# Designing a minibinder against a 10 kDa chaperonin

How does a small protein hold on to a surface that is part exposed backbone, part grease and part charge? That is the problem posed by this site on the 10 kDa chaperonin from a Candidatus Saccharibacteria bacterium. A strand edge offers hydrogen bonds, nonpolar side chains lie beside it, and a nearby loop carries glutamates and a tyrosine. Every structure and outcome we discuss is computed, with no assay behind it.

The target sequence is MNIQPMADYIVVQAEEAVSKTASGLYLPGNAQEKPKTAKVVAVGSGVGEVKVGERVIYKNEYEAVNVKVGKEEFTLVYRANIIATVK

We start from this 92-residue minibinder: MSEREEREELIRQIRELIPRIEELAEESEELNPDPDDEDSFFVDFNDASPLALGKRLIRDPKASLEKLRRAVRAMRAQISVVEQLIEAKRNS

Structure prediction before any mutation:
């Protein structure tokens, strides 16, 4: 994977976005906009708040670009949509 | 630059970006005839994509200046990643 994000974008590799409980129940109706967890695989030149290898929580907004390369799925996320890092 | 002037400029940029993205989308399909190929790539141009957003916003007289700025930014990011994937595929 050789994607170089634009200065204010971050490339993440999203974890499975939605899971059901053990009983199969789905999350509440507003969960379709819930934040997602992903691992940072590249950062744009202007991004200093997160680094490659960190895990982040982000909002999936219309500024995102979704790509698949072979079997791997990636999302390019605008920096302002990063909500938090996860230890 | 006034808000009206910036709005007109952003709309003009979106109008220029649309055909460029559509050219890249067509080229991407030509380069990836077999989606099961290990070397394939796919960029999502669905209704949630920057291309679709740009198309909707230039027809929306109520589109805010902030939404127009976001659309231009996202469409340029889409172009950048598609161009890189095309280049990588052609060089492999």
């Amino acid at each position: 994977m050789n994607i170089q994000p634009m200065a204010d974008y971050i490339v993440v590799q999203a974890e499975e976005a939605v899971s059901k409980t053990a009983s199969g129940l789905y999350l509440p109706g507003n969960a379709q906009e819930k934040p997602k967890t992903a691992k940072v695989v590249a950062v744009g030149s202007g991004v200093g708040e997160v680094k490659v290898g960190e895990r982040v929580i982000y909002k999936n907004e219309y500024e995102a670009v979704n790509v698949k390369v072979g079997k791997e799925e990636f999302t390019l996320v605008y920096r302002a949509n990063i909500i938090a890092t996860v230890k | 630059m006034s808000e009206r002037e910036e709005r007109e400029e952003l709309i003009r940029q979106i109008r220029e970006l649309i055909p460029r993205i559509e050219e890249l989308a067509e080229e991407s399909e030509e380069l990836n005839p077999d989606p099961d190929d290990e070397d394939s790539f796919f960029v999502d141009f669905n209704d949630a994509s920057p291309l679709a957003l740009g198309k909707r916003l230039i027809r929306d007289p109520k589109a805010s200046l902030e939404k127009l700025r976001r659309a231009v930014r996202a469409m340029r990011a889409q172009i950048s990643v598609v161009e890189q994937l095309i280049e990588a595929k052609r060089n492999s």

In the starting model, binder residues 40 to 44 run along the target's strand edge, pairing backbone to backbone with its G70, K68 and N66. The binder's second helix sets L53 against the target's Y62. Its third helix forms salt bridges from R70 and R73 to the target's E63, then continues across the target's Y9, M6, V65, V67, L76 and I3.

Edits are always made in the binder. Each variant is built from, and compared with, the best design so far, which we call the reference.

Variant 1. Per the model, F42→W, D44→V and R73→H together probably leave recognition of the target intact. Binder positions 42 and 44 keep their backbone hydrogen bonds to the target's K68 and N66, and the new residues also lean against those partners. On the third helix, H73 gives up the salt bridge to the target's E63, but hydrogen-bonds to its D8 and touches its Y9 and Y78. The binder's R70 also finds a hydrogen bond to the target's N81, while several nonpolar contacts lapse. Gains and losses may simply cancel, and we keep the starting design.

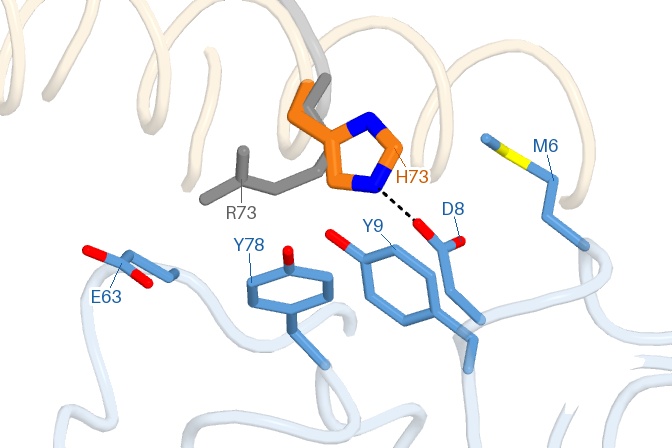
R73→H near the target's D8, Y9, E63 and Y78, with the old side chain in gray, the new one in orange and target residues in blue. Throughout, dashed lines are the polar contacts of just the one model drawn; the description keeps to bonds found in a majority of the models.

Variant 2. For L53→F, S80→A and V81→A, the predicted binding outlook is likely neutral. F53 rests on the target's Y62 as leucine does, and A80 still meets the target's M6. The larger change is on the third helix, where valine 81 reaches the target's I3, V67 and L76, but alanine only grazes its V65 and L76. Either that nonpolar contact is dispensable or another edit makes up for it. The reference stays.

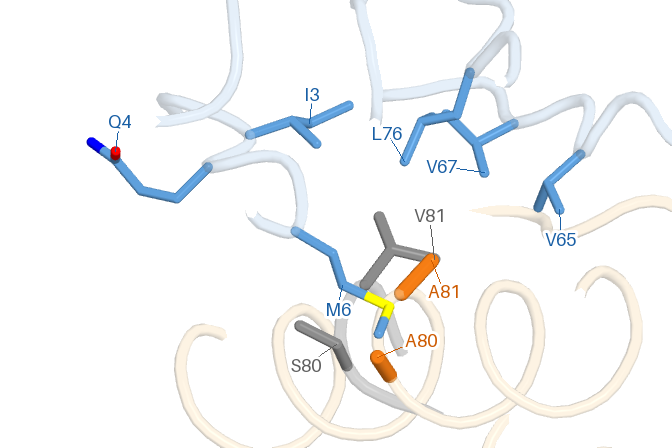
V81→A and S80→A, with the target's I3, M6, V65, V67 and L76.

Variant 3. Relative to the reference, L53→F with A74→G strengthens the predicted association. The phenylalanine again meets the target's Y62, now offering ring against ring. Alanine 74 presses on the target's E63, whereas glycine only brushes that area, and the binder's P50 comes into contact with E63. Glycine usually costs a helix some stability, but removing a methyl group here may let the binder settle closer to the target's loop. We cannot divide the credit between the edits. Both are carried forward in the new reference.

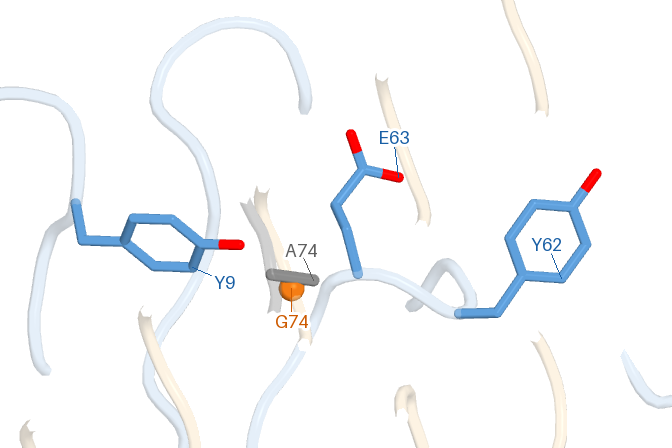
A74→G, with the target's Y9, Y62 and E63.

Variant 4. Once S40→H, F41→M and R73→F are made, the binder is expected to grip the target more loosely. Along the strand edge little changes: H40 keeps the backbone bond to the target's G70, and M41 still lies on its V69. F73, however, retains only the target's Y78, losing Y9 and the salt bridge to E63. Histidine also lacks that bridge in variant 1, but it gains a hydrogen bond that phenylalanine cannot make. Losing a polar contact with no replacement is thus a plausible cause, though not an isolated one. We discard these edits.

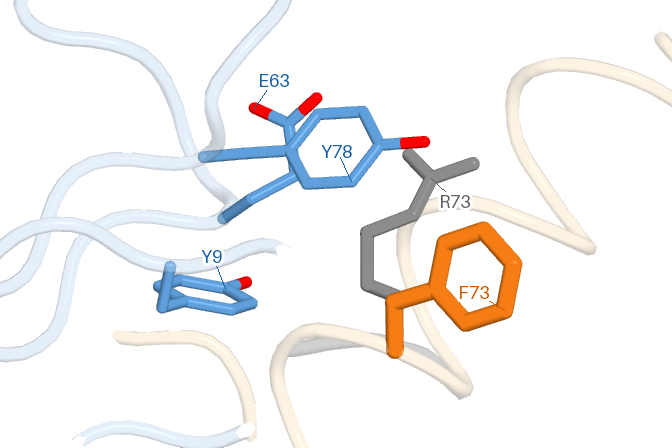
R73→F, with the target's Y9, E63 and Y78.

Variant 5. With the reference as the baseline, F42→Q and L51→Y keep predicted affinity about level. Glutamine makes the same backbone hydrogen bond to the target's K68 as phenylalanine and tryptophan do, which makes sense for a bond that uses no side-chain atoms. Position 51, on the binder's second helix, has no lasting contact with the target as either residue. The reference is unchanged.

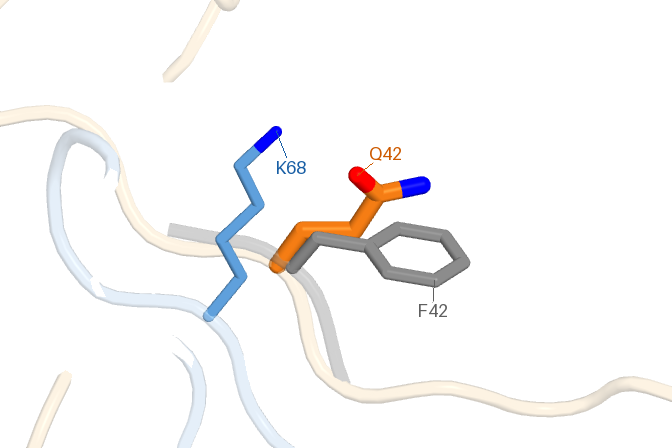
F42→Q beside the target's K68.

Variant 6. The modelled effect of R76→L and L85→R on binding is detrimental. Both sit on the third helix. Arginine 76 lies against the target's M6, which the shorter leucine hardly reaches. Leucine 85 skims the target's I3 and V69, while arginine there finds no stable partner. The target's V67 also trades contact with the binder's V43 for contact with F41. A charge may be poorly suited to this nonpolar end of the site, but either edit could be responsible, and neither is kept.

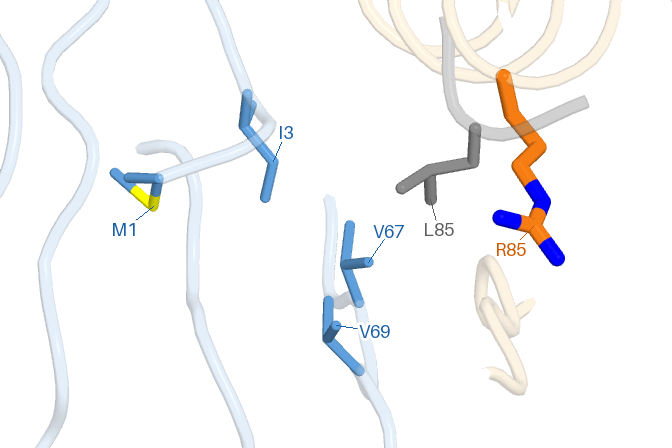
L85→R, with the target's M1, I3, V67 and V69.

Variant 7. According to the model, F53→L, G74→A and Q78→K probably impair recognition. The first two undo variant 3: alanine returns to the target's E63, and the binder's P50 loses its contact there. K78 still touches the target's V65, but puts a positive charge beside a nonpolar side chain. The binder's D44 also loses its backbone hydrogen bond to the target's N66, so the strand pairing frays. Reversing an earlier gain could be explanation enough, leaving the lysine's share uncertain. We stay with the reference.

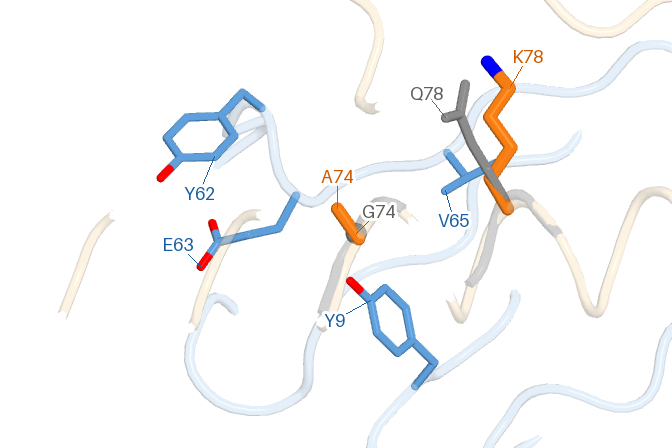
G74→A and Q78→K, with the target's Y9, Y62, E63 and V65.

Variant 8. For L17→M, F42→Q and S80→N, the computed outlook for binding is likely positive. Residue 17, in the first helix, makes no regular contact with the target before or after. Q42 preserves the backbone bond to the target's K68, and N80 meets its M6 as serine does. The binder's V81 regains contact with the target's I3. Since F42→Q brings no gain in variant 5, the other edits or the combination may matter, but the contacts do not really explain the result. This becomes the reference, with all three edits.

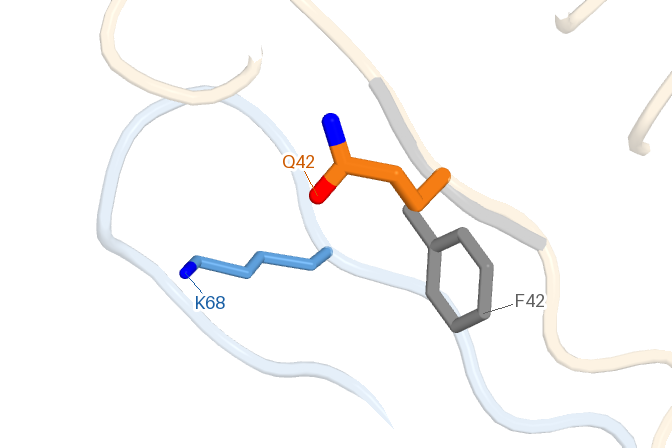
F42→Q, with the target's K68.

Variant 9. Compared with this reference, K62→N, V72→A and Q78→M do not appreciably alter the predicted association. Binder residues 62, in a loop, and 72, on the third helix, stay clear of the target. M78 takes over glutamine's contact with the target's V65. We might expect a nonpolar side chain to suit valine better, yet no advantage appears, and the edits are set aside.

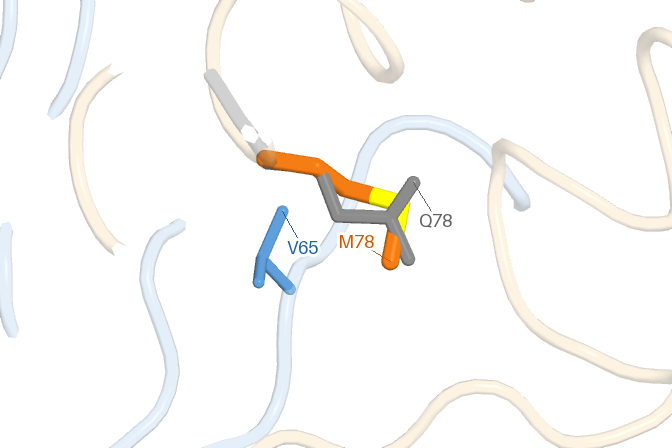
Q78→M beside the target's V65.

Variant 10. With K67→E and S92→Q in place, the binder should, by prediction, hold the target about as tightly as before. Position 67 on the binder's third helix reverses its charge, and position 92 is the end of the chain. Neither has a steady partner on the target before or after, which probably explains why so little happens. The reference stands.

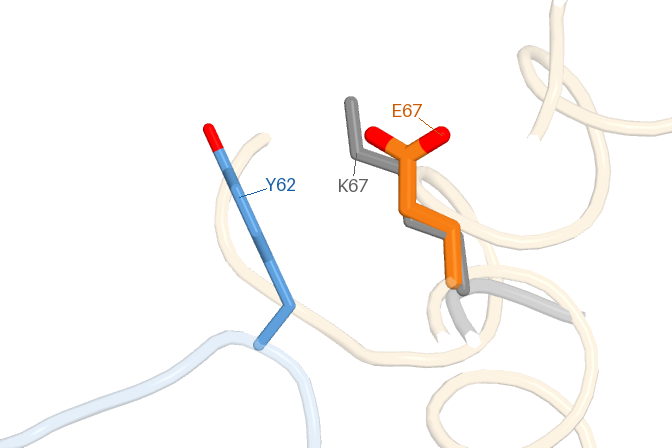
K67→E, with the target's Y62.

Variant 11. Against the reference, F53→W, R70→Y and Q84→N lower predicted affinity by a large margin. W53 still contacts the target's Y62. In the reference, the binder's R70 forms salt bridges to both E61 and E63 of the target; tyrosine touches E63 but has no positive charge to offer. Meanwhile N84, one methylene shorter than glutamine, loses the hydrogen bond to the backbone of the target's Q4. Contacts with the target's M6 and I3 drop away too. The third helix loses polar anchors at both ends, a likely reason for so large a fall. None of this is retained.

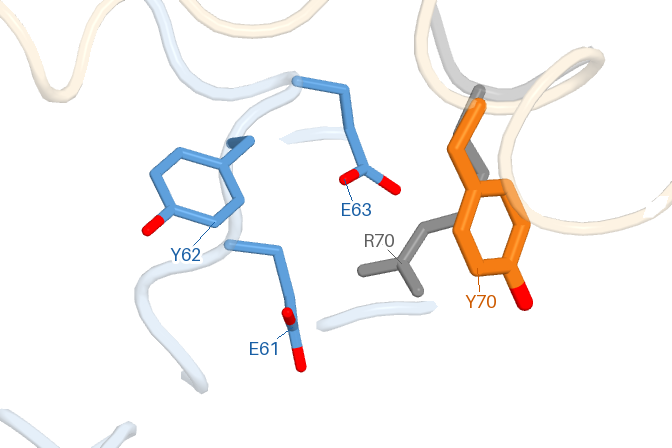
R70→Y, with the target's E61, Y62 and E63.

Variant 12. The predicted effect of F53→I and K62→N on binding is neutral. Isoleucine keeps the contact with the target's Y62, so an aromatic ring does not appear essential at binder position 53. N62 remains away from the interface. The binder's P50 loses the target's E63, while its K67 gains a hydrogen bond to the target's Y62 involving the backbone. We keep the reference.

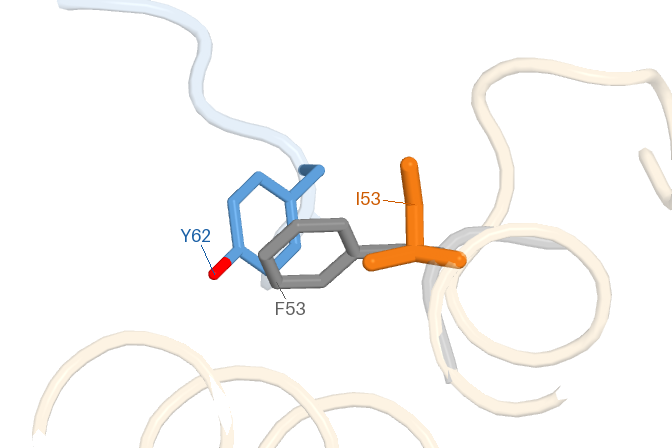
F53→I beside the target's Y62.

Variant 13. In the model, F41→Q and R70→Y probably weaken recognition. Strand position 41 only brushes the target's K68 and V69, whichever residue it holds. Y70 again forfeits both salt bridges, and the binder's R76 and V81 again lose the target's M6 and I3. Seeing this pattern twice points to the arginine, although it is never changed alone. The decline is smaller than in variant 11, suggesting that W53 or N84 adds a cost there. These edits are dropped.

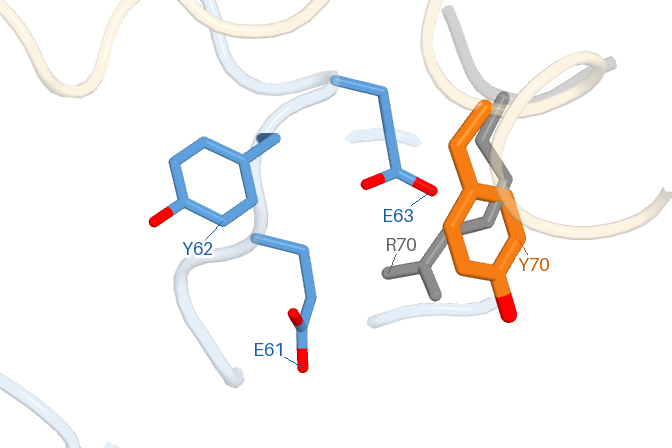
R70→Y near the target's E61, Y62 and E63.

Variant 14. Taking Q42→M, A48→L and P50→R together, the modelled binding outlook is likely neutral. M42 maintains the backbone bond to the target's K68, and loop residue 48 loses its faint contact with the target's Y62. R50 exchanges proline's contact with the target's E63 for hydrogen bonds to the backbone of its Y62 and A64. The binder's F45 gains contacts along the strand, while its R73 loses the target's Y9. The new bonds bring no net gain, perhaps because they must displace water. The reference remains.

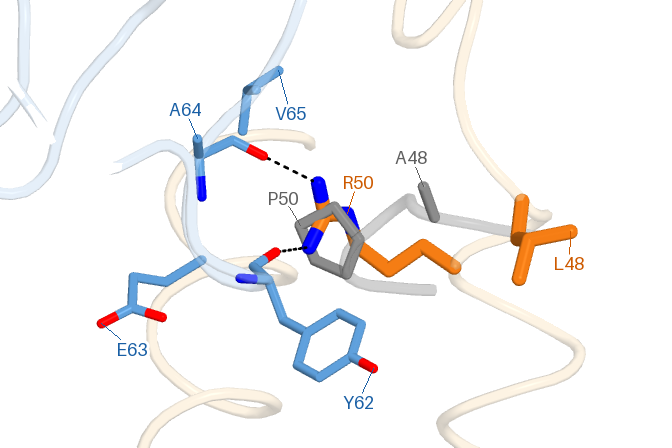
P50→R and A48→L, with the target's Y62, E63, A64 and V65.

Variant 15. Relative to the reference, E38→P and F53→I leave the computed association essentially unchanged. Binder loop residue 38 just grazes the target's G70 in either form. I53 behaves as in variant 12, keeping the target's Y62 while the binder's P50 loses the target's E63. The binder's L85 now lies against the target's I3 and V67, without evident benefit. Neither edit is adopted.

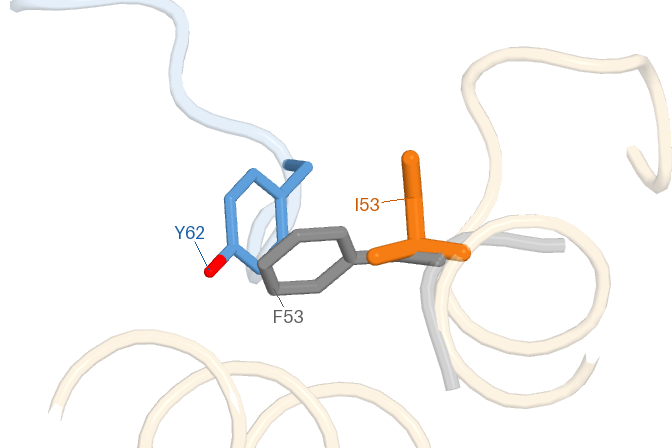
F53→I, with the target's Y62.

Variant 16. After D44→T, Q78→M and V81→T, the binder is predicted to grip about as tightly as the reference. T44 keeps the backbone pairing with the target's N66 and adds a hydrogen bond to that residue's backbone. M78 only skims the target's V65. Threonine, much like valine in shape, keeps position 81 against the target's I3 and L76 and swaps its V67 for V65, while the binder's L85 picks up I3 and V67. The nonpolar patch stays covered, which may explain the tie. The reference holds.

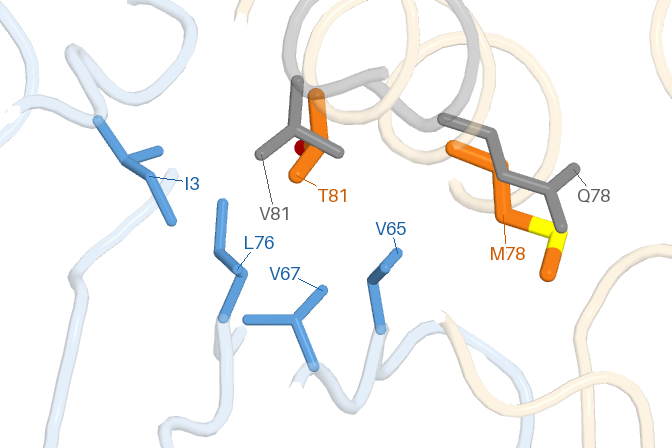
V81→T and Q78→M, with the target's I3, V65, V67 and L76.

The best design overall is variant 8, which carries L17→M, F42→Q, L53→F, A74→G and S80→N. It is predicted to bind better than the start, with a confidently modelled interface.

Its sequence is MSEREEREELIRQIREMIPRIEELAEESEELNPDPDDEDSFQVDFNDASPLAFGKRLIRDPKASLEKLRRAVRGMRAQINVVEQLIEAKRNS

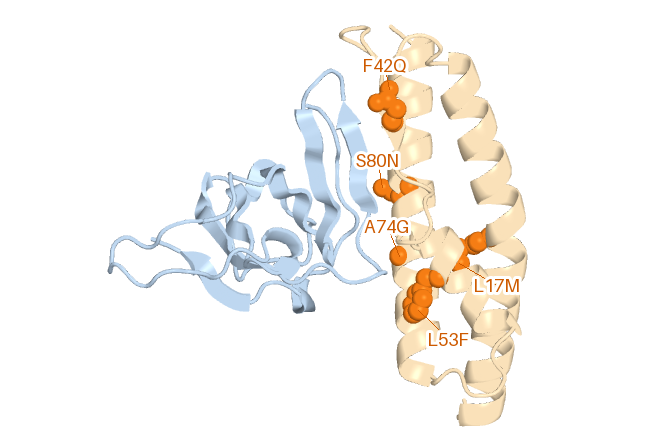
The final complex, with the target in pale blue, the binder in pale orange and side chains that differ from the start as orange spheres.

So what does this target want? The predictions favor a binder that pairs its backbone with the target's G70, K68 and N66, with V43 resting on the target's V67. Side chains at binder positions 42 and 44 can vary widely. At the acidic loop, they favor arginine at binder position 70 to bridge the target's E61 and E63, and arginine, or possibly another hydrogen-bonding residue, at 73. They also favor glycine at 74 together with phenylalanine at 53 against the target's Y62, where isoleucine serves about as well.

Further along the third helix, the favored design sets R76 and N80 against the target's M6, A77 against its Y9, and an uncharged residue at 78 against its V65. A modest side chain at 81 covers the nonpolar patch, and Q84 is long enough to reach the backbone of the target's Q4.

The predictions argue most consistently against trading R70 for tyrosine. More tentatively, since these edits always come with others, they argue against phenylalanine at 73, shortening 76 or 84, and placing positive charge at 78 or 85 beside the target's nonpolar residues.